# Designing a nanobody against a RelE/ParE family toxin

A surface that combines a β-strand with charged helices poses a mixed chemical problem. A binder must satisfy backbone hydrogen bonds, cover hydrophobic side chains and accommodate acids and bases lying close together. The target here was such a surface, on a RelE/ParE family toxin of a type II toxin-antitoxin system from Desulfovibrionaceae.

Target sequence: MKILYWVGDAKENLREFRGTVQDEAGTTLRKIQYGQTPVSACPLNNLAKGVTGVYELKIDHDKETYRVVYVAKLAKGVYVLHAFLKKSKSGIGIPPKDKDIILRRYKMARQHDGA

Starting nanobody: QVQLVESGGGVVQAGGSLRLSCAASGSNISIKYAAWYRQAPGNVRRLVAAINTRKGKINYEDSVRGRFTISRDNAENTVSLQMNSLKPEDTAIYYCNVDVLLPETGIIVESWGQGTQVTVSS

Modelled complex:
Amino acid sequence: MKILYWVGDAKENLREFRGTVQDEAGTTLRKIQYGQTPVSACPLNNLAKGVTGVYELKIDHDKETYRVVYVAKLAKGVYVLHAFLKKSKSGIGIPPKDKDIILRRYKMARQHDGA
Amino acid sequence: QVQLVESGGGVVQAGGSLRLSCAASGSNISIKYAAWYRQAPGNVRRLVAAINTRKGKINYEDSVRGRFTISRDNAENTVSLQMNSLKPEDTAIYYCNVDVLLPETGIIVESWGQGTQVTVSS
């Protein structure tokens, strides 16, 4: 079972979500720690050149969609980079401010991992 | 790695007080979130109190509000739960849960204590 790491305030952000969303995120992250790729996980291929292995979990609750972004291919474990609520159901892609957070924290995860 | 040492549990008469303590061991660490959970026999582990250092927000389970106080000592990396006006229904194993920042890396690691028994007799 891989170790779960949280980068920056990613865990604090997740804790502000509804309890049922927190429970689903925790259960799904545990499956990822066991090496699974959950059905709710989608790869994020367009973040930046050279950035690979980044996925987002989509967790729907009522009319809200919560996102949990992680990388699992690193040697030390699974790194959760960001957690946020996407306000629009019809929006495309990651909002620019959230993309910036993900990219910075990807670098922090790689540095911690030694990659 | 972060290890937690819980202390302060024991047996006390109803109406009495206990102070639980949870010390995080490890060099160059900072507690960013701390909580106490409890588990009575045959029940699920439930949140009792939590302190979130980013927002300074403290939450209590309704049944302990006004009787229990969670506090954090940054200098000692210690989290405490002052439990006053104890009732038999407070009897449970109490667990400390912390999120610890490793400042040089920006990484948070979660840790749990081993549990400490609190027994309130009438």

All structures and outcomes were computed, so each verdict reflects a prediction rather than a measured affinity. Residues are numbered sequentially along each chain, without an antibody numbering scheme.

Initially, the nanobody's CDR3 ran beside the target's strand, making backbone hydrogen bonds to target W6 and G8. Side chains from all three CDRs met a helix bearing target K11, E12, R15 and E16. Each candidate carried one or two swaps in the nanobody and was compared with the working design, the best so far.

## N52W + I107V

In CDR2, N52 only grazed target E12, while I107 in CDR3 nestled against target Y5, V7, Y79 and H112. The candidate scored below the starting design. No reliable binding geometry emerged. Valine may have underfilled the hydrophobic patch, or tryptophan may have crowded the helix, but the pair could not separate these possibilities.

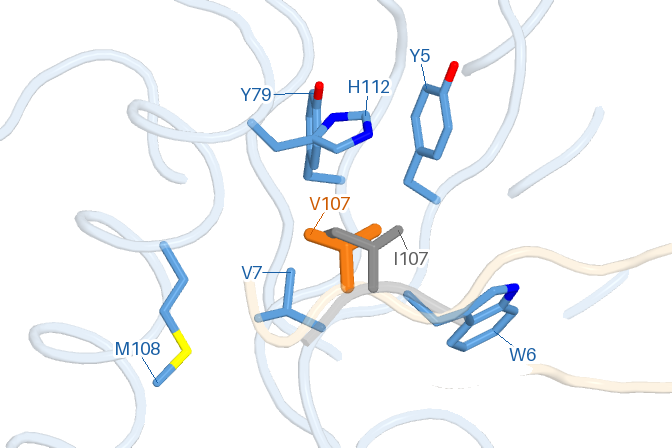
I107V beside target Y5, V7, Y79 and H112, with the old side chain gray, the new one orange and target residues blue. Here and below, any dashes link polar atoms that lie close in one sampled model; a bond that most other predictions lack is treated as absent in the text.

## D99Y

D99 in CDR3 lay against target K11 and formed salt bridges with K11 and R15. With tyrosine there, predicted binding was greatly reduced, and the model could not place the nanobody with confidence. The likely cost was losing a compact negative charge beside the target's basic side chains.

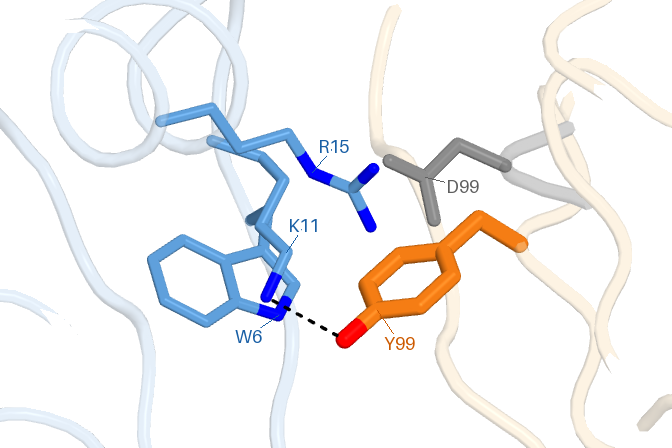
D99Y with target W6, K11 and R15.

## Y33K + D99Q

Y33 in CDR1 rested against target R15, and D99 paired with target K11 and R15. The modelled interface deteriorated sharply, leaving the docking uncertain. Together the swaps removed an acid and added a base near positive target residues, a plausible penalty that could not be assigned to either alone.

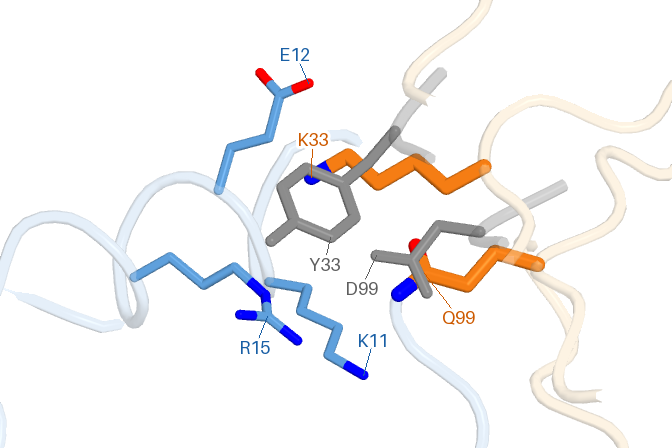
Y33K and D99Q with target K11, E12 and R15.

## I107Y

This swap put an aromatic ring in place of the isoleucine touching target Y5, V7, Y79 and H112. Predicted binding was reduced, and no dependable pose was found. The patch probably suited a branched aliphatic group better than a long, flat ring with a polar tip.

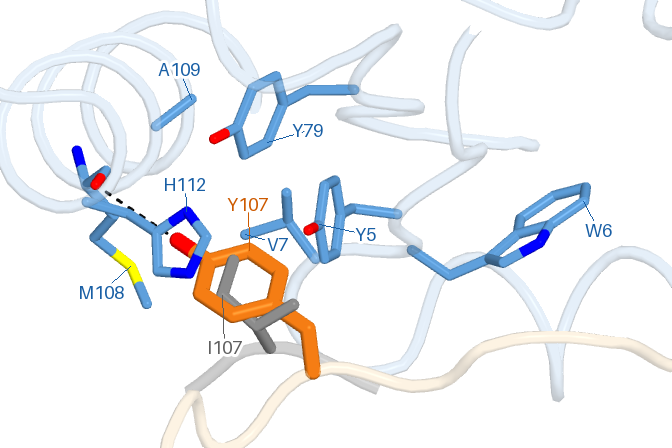
I107Y with target Y5, V7, Y79 and H112 among the surrounding residues.

## Y33N

A short amide replaced the binder tyrosine that leaned on target R15. This candidate scored below the working design, which was still the starting sequence. Its placement was too uncertain to read contacts from. In this background, asparagine may have given up the ring's packing without supplying anything in return.

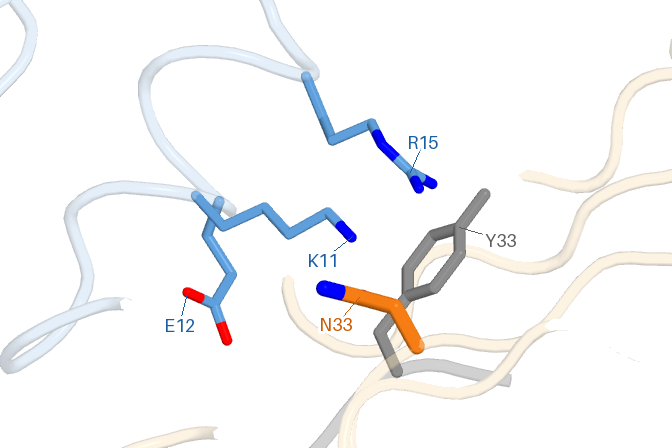
Y33N with target K11, E12 and R15.

## Y33Q

Glutamine, one methylene longer than asparagine, replaced the same ring beside target R15. The modelled interface improved, and Y33Q entered the working design.

Q33 still touched R15, but the nanobody settled into a different position. Framework Y37 gained a hydrogen bond to R15, and framework R45 came against target R30 despite their matching charges. Binder D99 lost its bridge to R15, and binder T105 left target H112. The benefit may have come from this overall reseating, permitted by a flexible polar side chain.

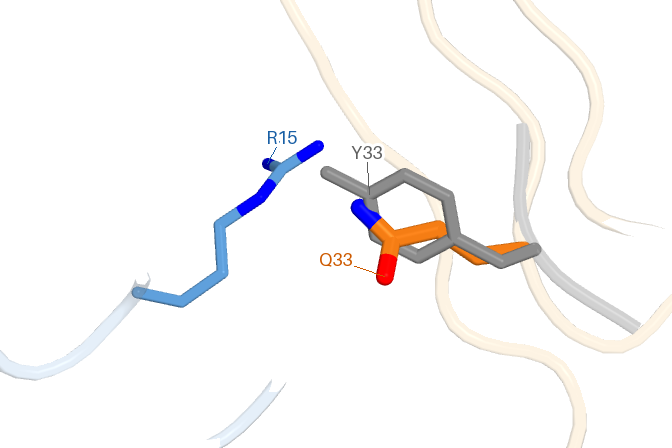
Y33Q beside target R15, with the old binder superimposed on the new pose.

## D99W

Binder D99 now contacted target K11 through packing and a salt bridge. Tryptophan in its place scored far below the working design and yielded no trustworthy complex. As with tyrosine, an aromatic ring apparently could not substitute for the charge pair.

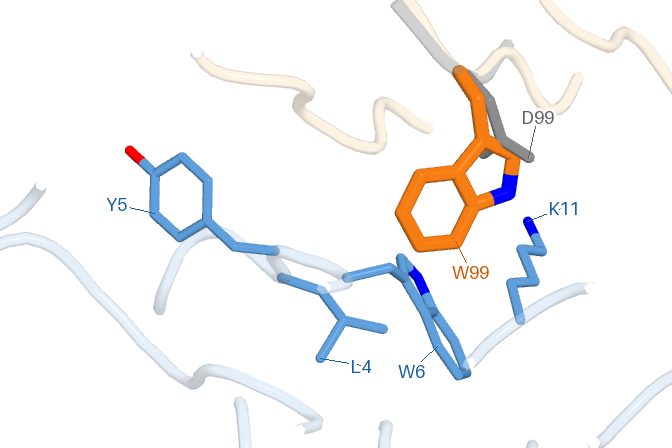
D99W near target L4, Y5, W6 and K11, with the variant superimposed on the earlier design's pose.

## D99Q

Here the aspartate paired with target K11 became a neutral amide. Predicted binding was heavily reduced, again without a settled pose. Glutamine is polar and much smaller than the aromatics, so bulk alone was an unlikely explanation. The feature common to all these replacements was the missing carboxylate.

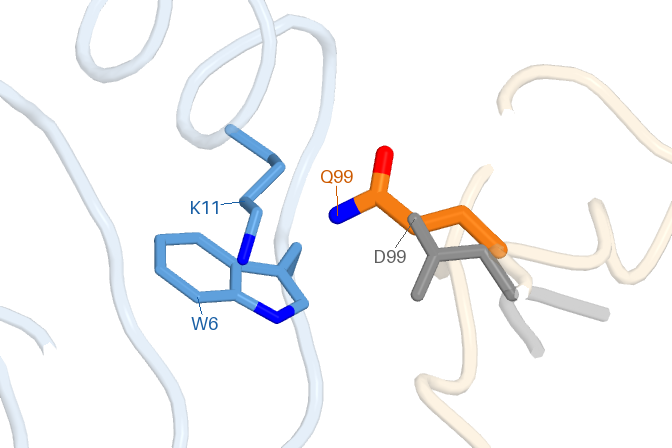
D99Q with target W6 and K11.

## Q33V

Valine replaced the binder glutamine lying against target R15. The modelled interface deteriorated severely, and the nanobody's position became uncertain. A β-branched side chain with no hydrogen-bonding group was probably a poor neighbor for this charged helix.

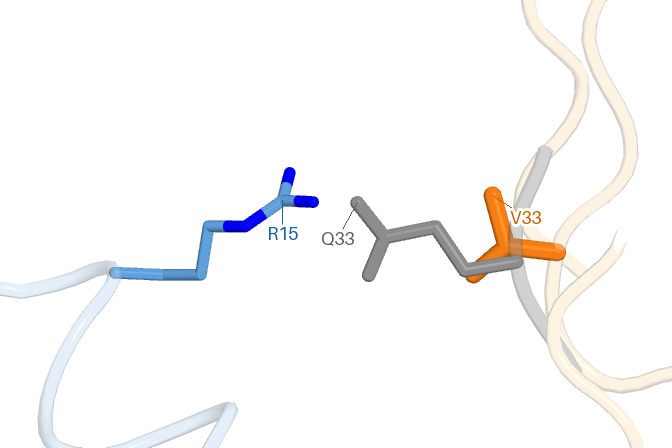
Q33V beside target R15.

## N52E

In the working design, binder N52 had no consistent contact with the target. Glutamate there improved predicted binding and was carried forward. E52 only brushed target R15, but binder Q33 gained a hydrogen bond to that arginine. A nearby negative charge may have helped hold R15 in a useful position.

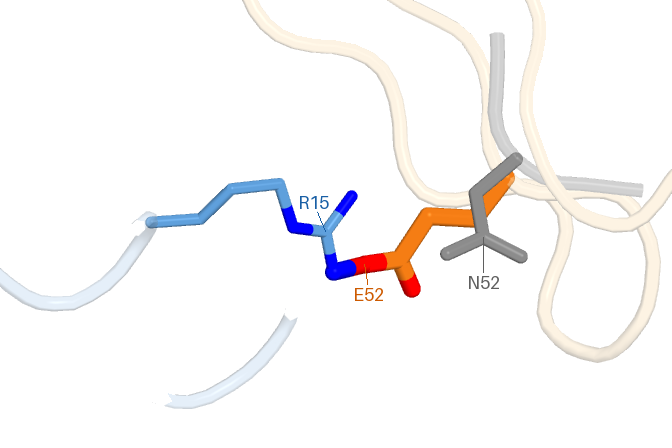
N52E beside target R15.

## K55R

K55 in CDR2, originally paired with target E16, no longer had a regular partner. Predicted binding was essentially unchanged by arginine, so the lysine stayed. R55 also found no lasting contact, and exchanging one unengaged base for another presumably altered little.

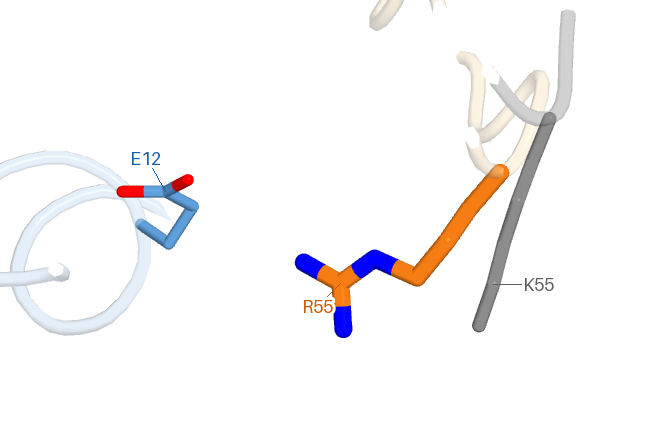
K55R near target E12.

## V109A

V109 in CDR3 sat against target Y5 on the strand. The alanine candidate scored above its parent and became the working design. A109 kept the Y5 contact, and no new interaction accounted for the gain. A lone methyl group may have let the two backbones fit together more comfortably.

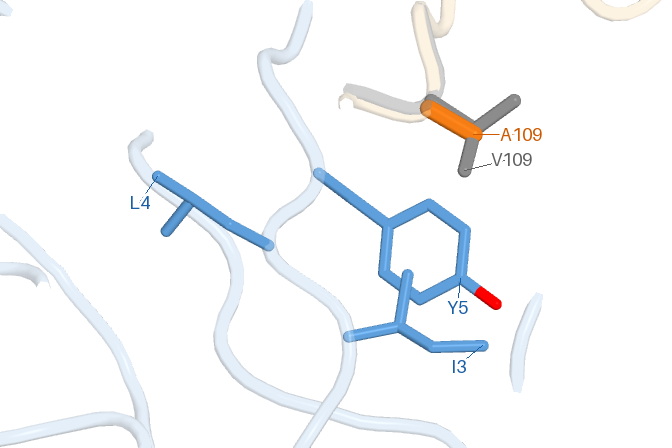
V109A with target I3, L4 and Y5.

## E110D

E110 in CDR3 packed against target L4 and hydrogen-bonded to its backbone, while also making a hydrogen bond to target W6 and a salt bridge to target K11. Shortening it to aspartate reduced predicted binding. D110 retained the L4 and K11 interactions but lost the bond to W6. Glutamate's extra methylene probably let it reach W6 and K11 at once.

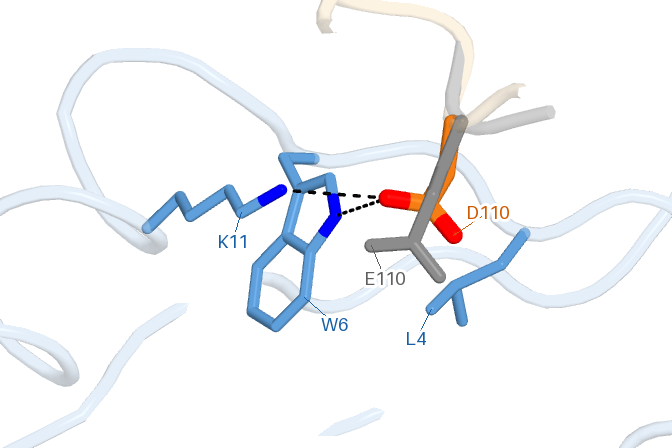
E110D with target L4, W6 and K11.

## K55R + I108Y

Binder K55 was still unengaged, whereas I108 in CDR3 lay on target W6 and shared a backbone hydrogen bond with it. The modelled interface improved, and both swaps were kept.

R55 lightly touched target E12. Y108 preserved the backbone bond, although it did not retain the packing against W6 in this model, and binder E52 drew near the similarly charged E12. These contacts did not explain the gain. The earlier neutral result for K55R pointed toward Y108, but that test preceded V109A, and I108Y was never tried alone.

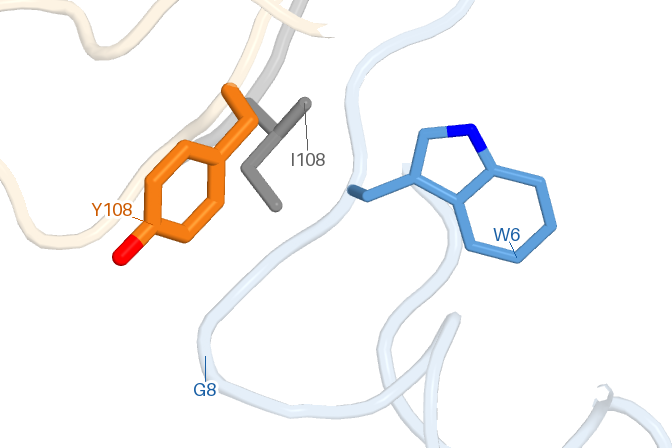
I108Y with target W6 and G8.

## Q33N

Binder Q33 was hydrogen-bonded to target R15. Asparagine scored about level with it and was not adopted. N33 bonded to target E12 instead, and binder K32 gained a hydrogen bond to the backbone of target G8. Meanwhile, framework Q1 left target I3, and framework R46 lost a salt bridge with target D23.

Gains and losses seemingly balanced. Asparagine had scored below tyrosine in the starting design, so its value appeared to depend on the surrounding residues and pose.

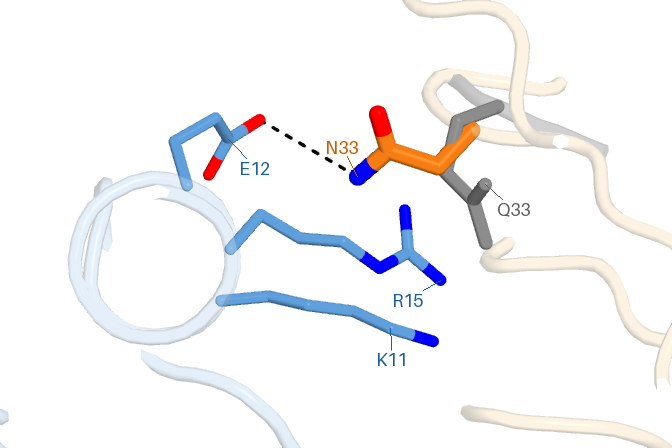
Q33N with target K11, E12 and R15.

## Q33K + N97E

Binder Q33 hydrogen-bonded to target R15, and N97 in CDR3 did the same to target K11. With both made charged, predicted binding was about the same, and the working design stood.

K33 packed and formed a salt bridge with target E12, while E97 bridged to K11 and R15. Binder E52 also paired with R15, but binder K32 lost its bridge to E12. The added ion pairs may merely have repaid the lost bonds and the cost of stripping water from charged groups.

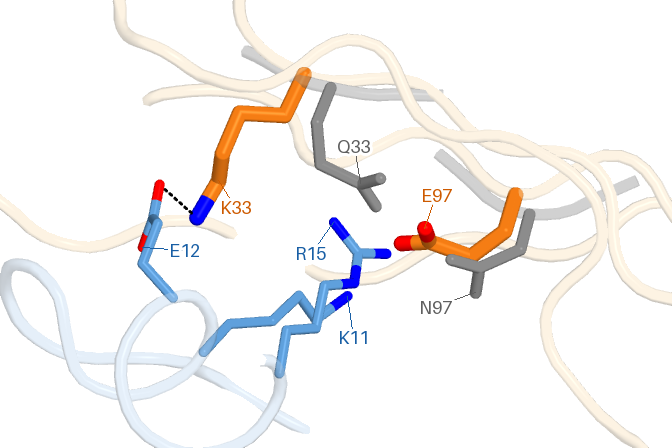
Q33K and N97E with target K11, E12 and R15.

## K32D + G106N

K32 in CDR1 formed a salt bridge with target E12, and G106 in CDR3 made a backbone hydrogen bond to target G8. The double swap improved predicted binding and passed into the working design.

N106 kept the backbone bond and added packing against target M108. D32 now sat near E12, acid beside acid. Elsewhere, binder E52 escaped its own proximity to E12 and bridged to target R15, binder R54 bonded to the backbone of G8, and framework V44 met target D23. These gains probably outweighed the local repulsion, though neither swap could be credited separately.

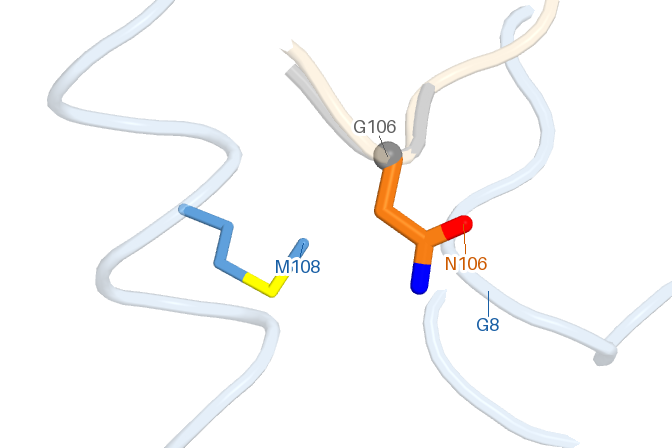
G106N with target G8 and M108.

## A109T

Threonine replaced the binder alanine touching target Y5. This candidate scored far below the working design and was dropped. T109 still touched Y5, but framework L47 lost contact with target R15, and binder E52 approached the acidic target E16. Threonine is β-branched like valine, so both results suggested that branching here disturbed the fit, with the hydroxyl perhaps adding a further penalty.

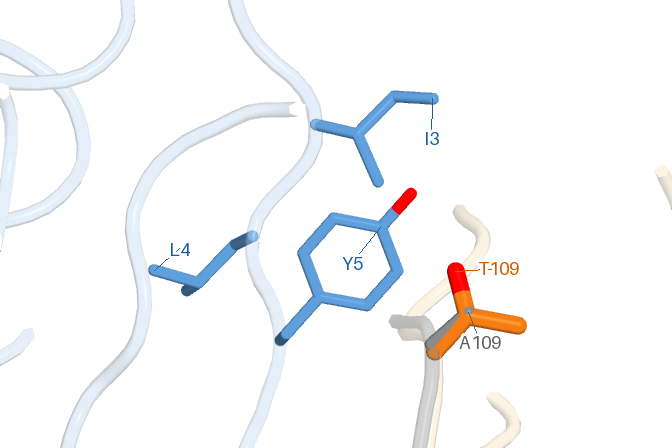
A109T with target I3, L4 and Y5.

## The resulting design

The best design overall carried K32D + Y33Q + N52E + K55R + G106N + I108Y + V109A. It scored far above the start, with a confidently predicted interface.

Final nanobody: QVQLVESGGGVVQAGGSLRLSCAASGSNISIDQAAWYRQAPGNVRRLVAAIETRRGKINYEDSVRGRFTISRDNAENTVSLQMNSLKPEDTAIYYCNVDVLLPETNIYAESWGQGTQVTVSS

In this model, binder Y108 did lie against target W6, and binder L102 touched target Y5 and H112. Binder R55 had become well connected, forming salt bridges with target D9 and E16 and hydrogen bonds to N13 and the backbone of E12.

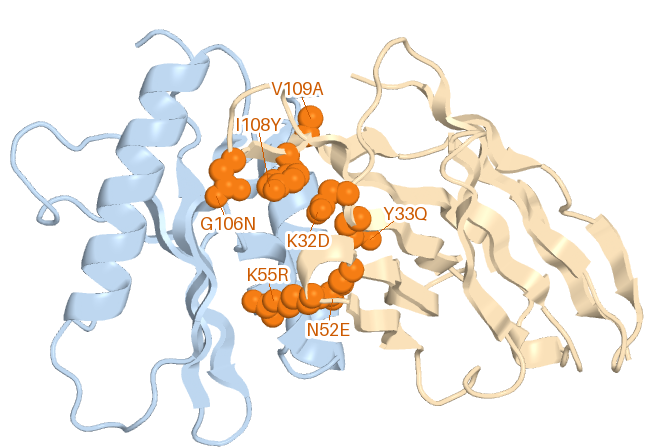
The final complex, with the target pale blue, the binder pale orange and side chains that differ from the start as orange spheres.

## What this target wants from a binder

The predictions favored a CDR3 whose backbone paired with target L4, W6 and G8. Along that segment, they preferred isoleucine over tyrosine at binder position 107, against target Y5, V7, Y79 and H112. They also favored a small alanine at 109 and a glutamate at 110, long enough to reach both W6 and K11. Asparagine at 106 and tyrosine at 108 fitted, although each arrived with another swap.

On the helix, the clearest preference was for aspartate at binder position 99, opposite target K11. Target R15 was well served by glutamine at binder position 33 and glutamate at 52, with support from framework Y37 and L47. Basic CDR2 residues at 54, 55 and 57 complemented target D9, E12 and E16 in the final model.

The predictions argued against neutralizing binder position 99, shortening 110, placing valine at 33 or using a β-branched residue at 109. Extra salt bridges did not by themselves guarantee better predicted binding, so each charge was best judged together with the partners it displaced.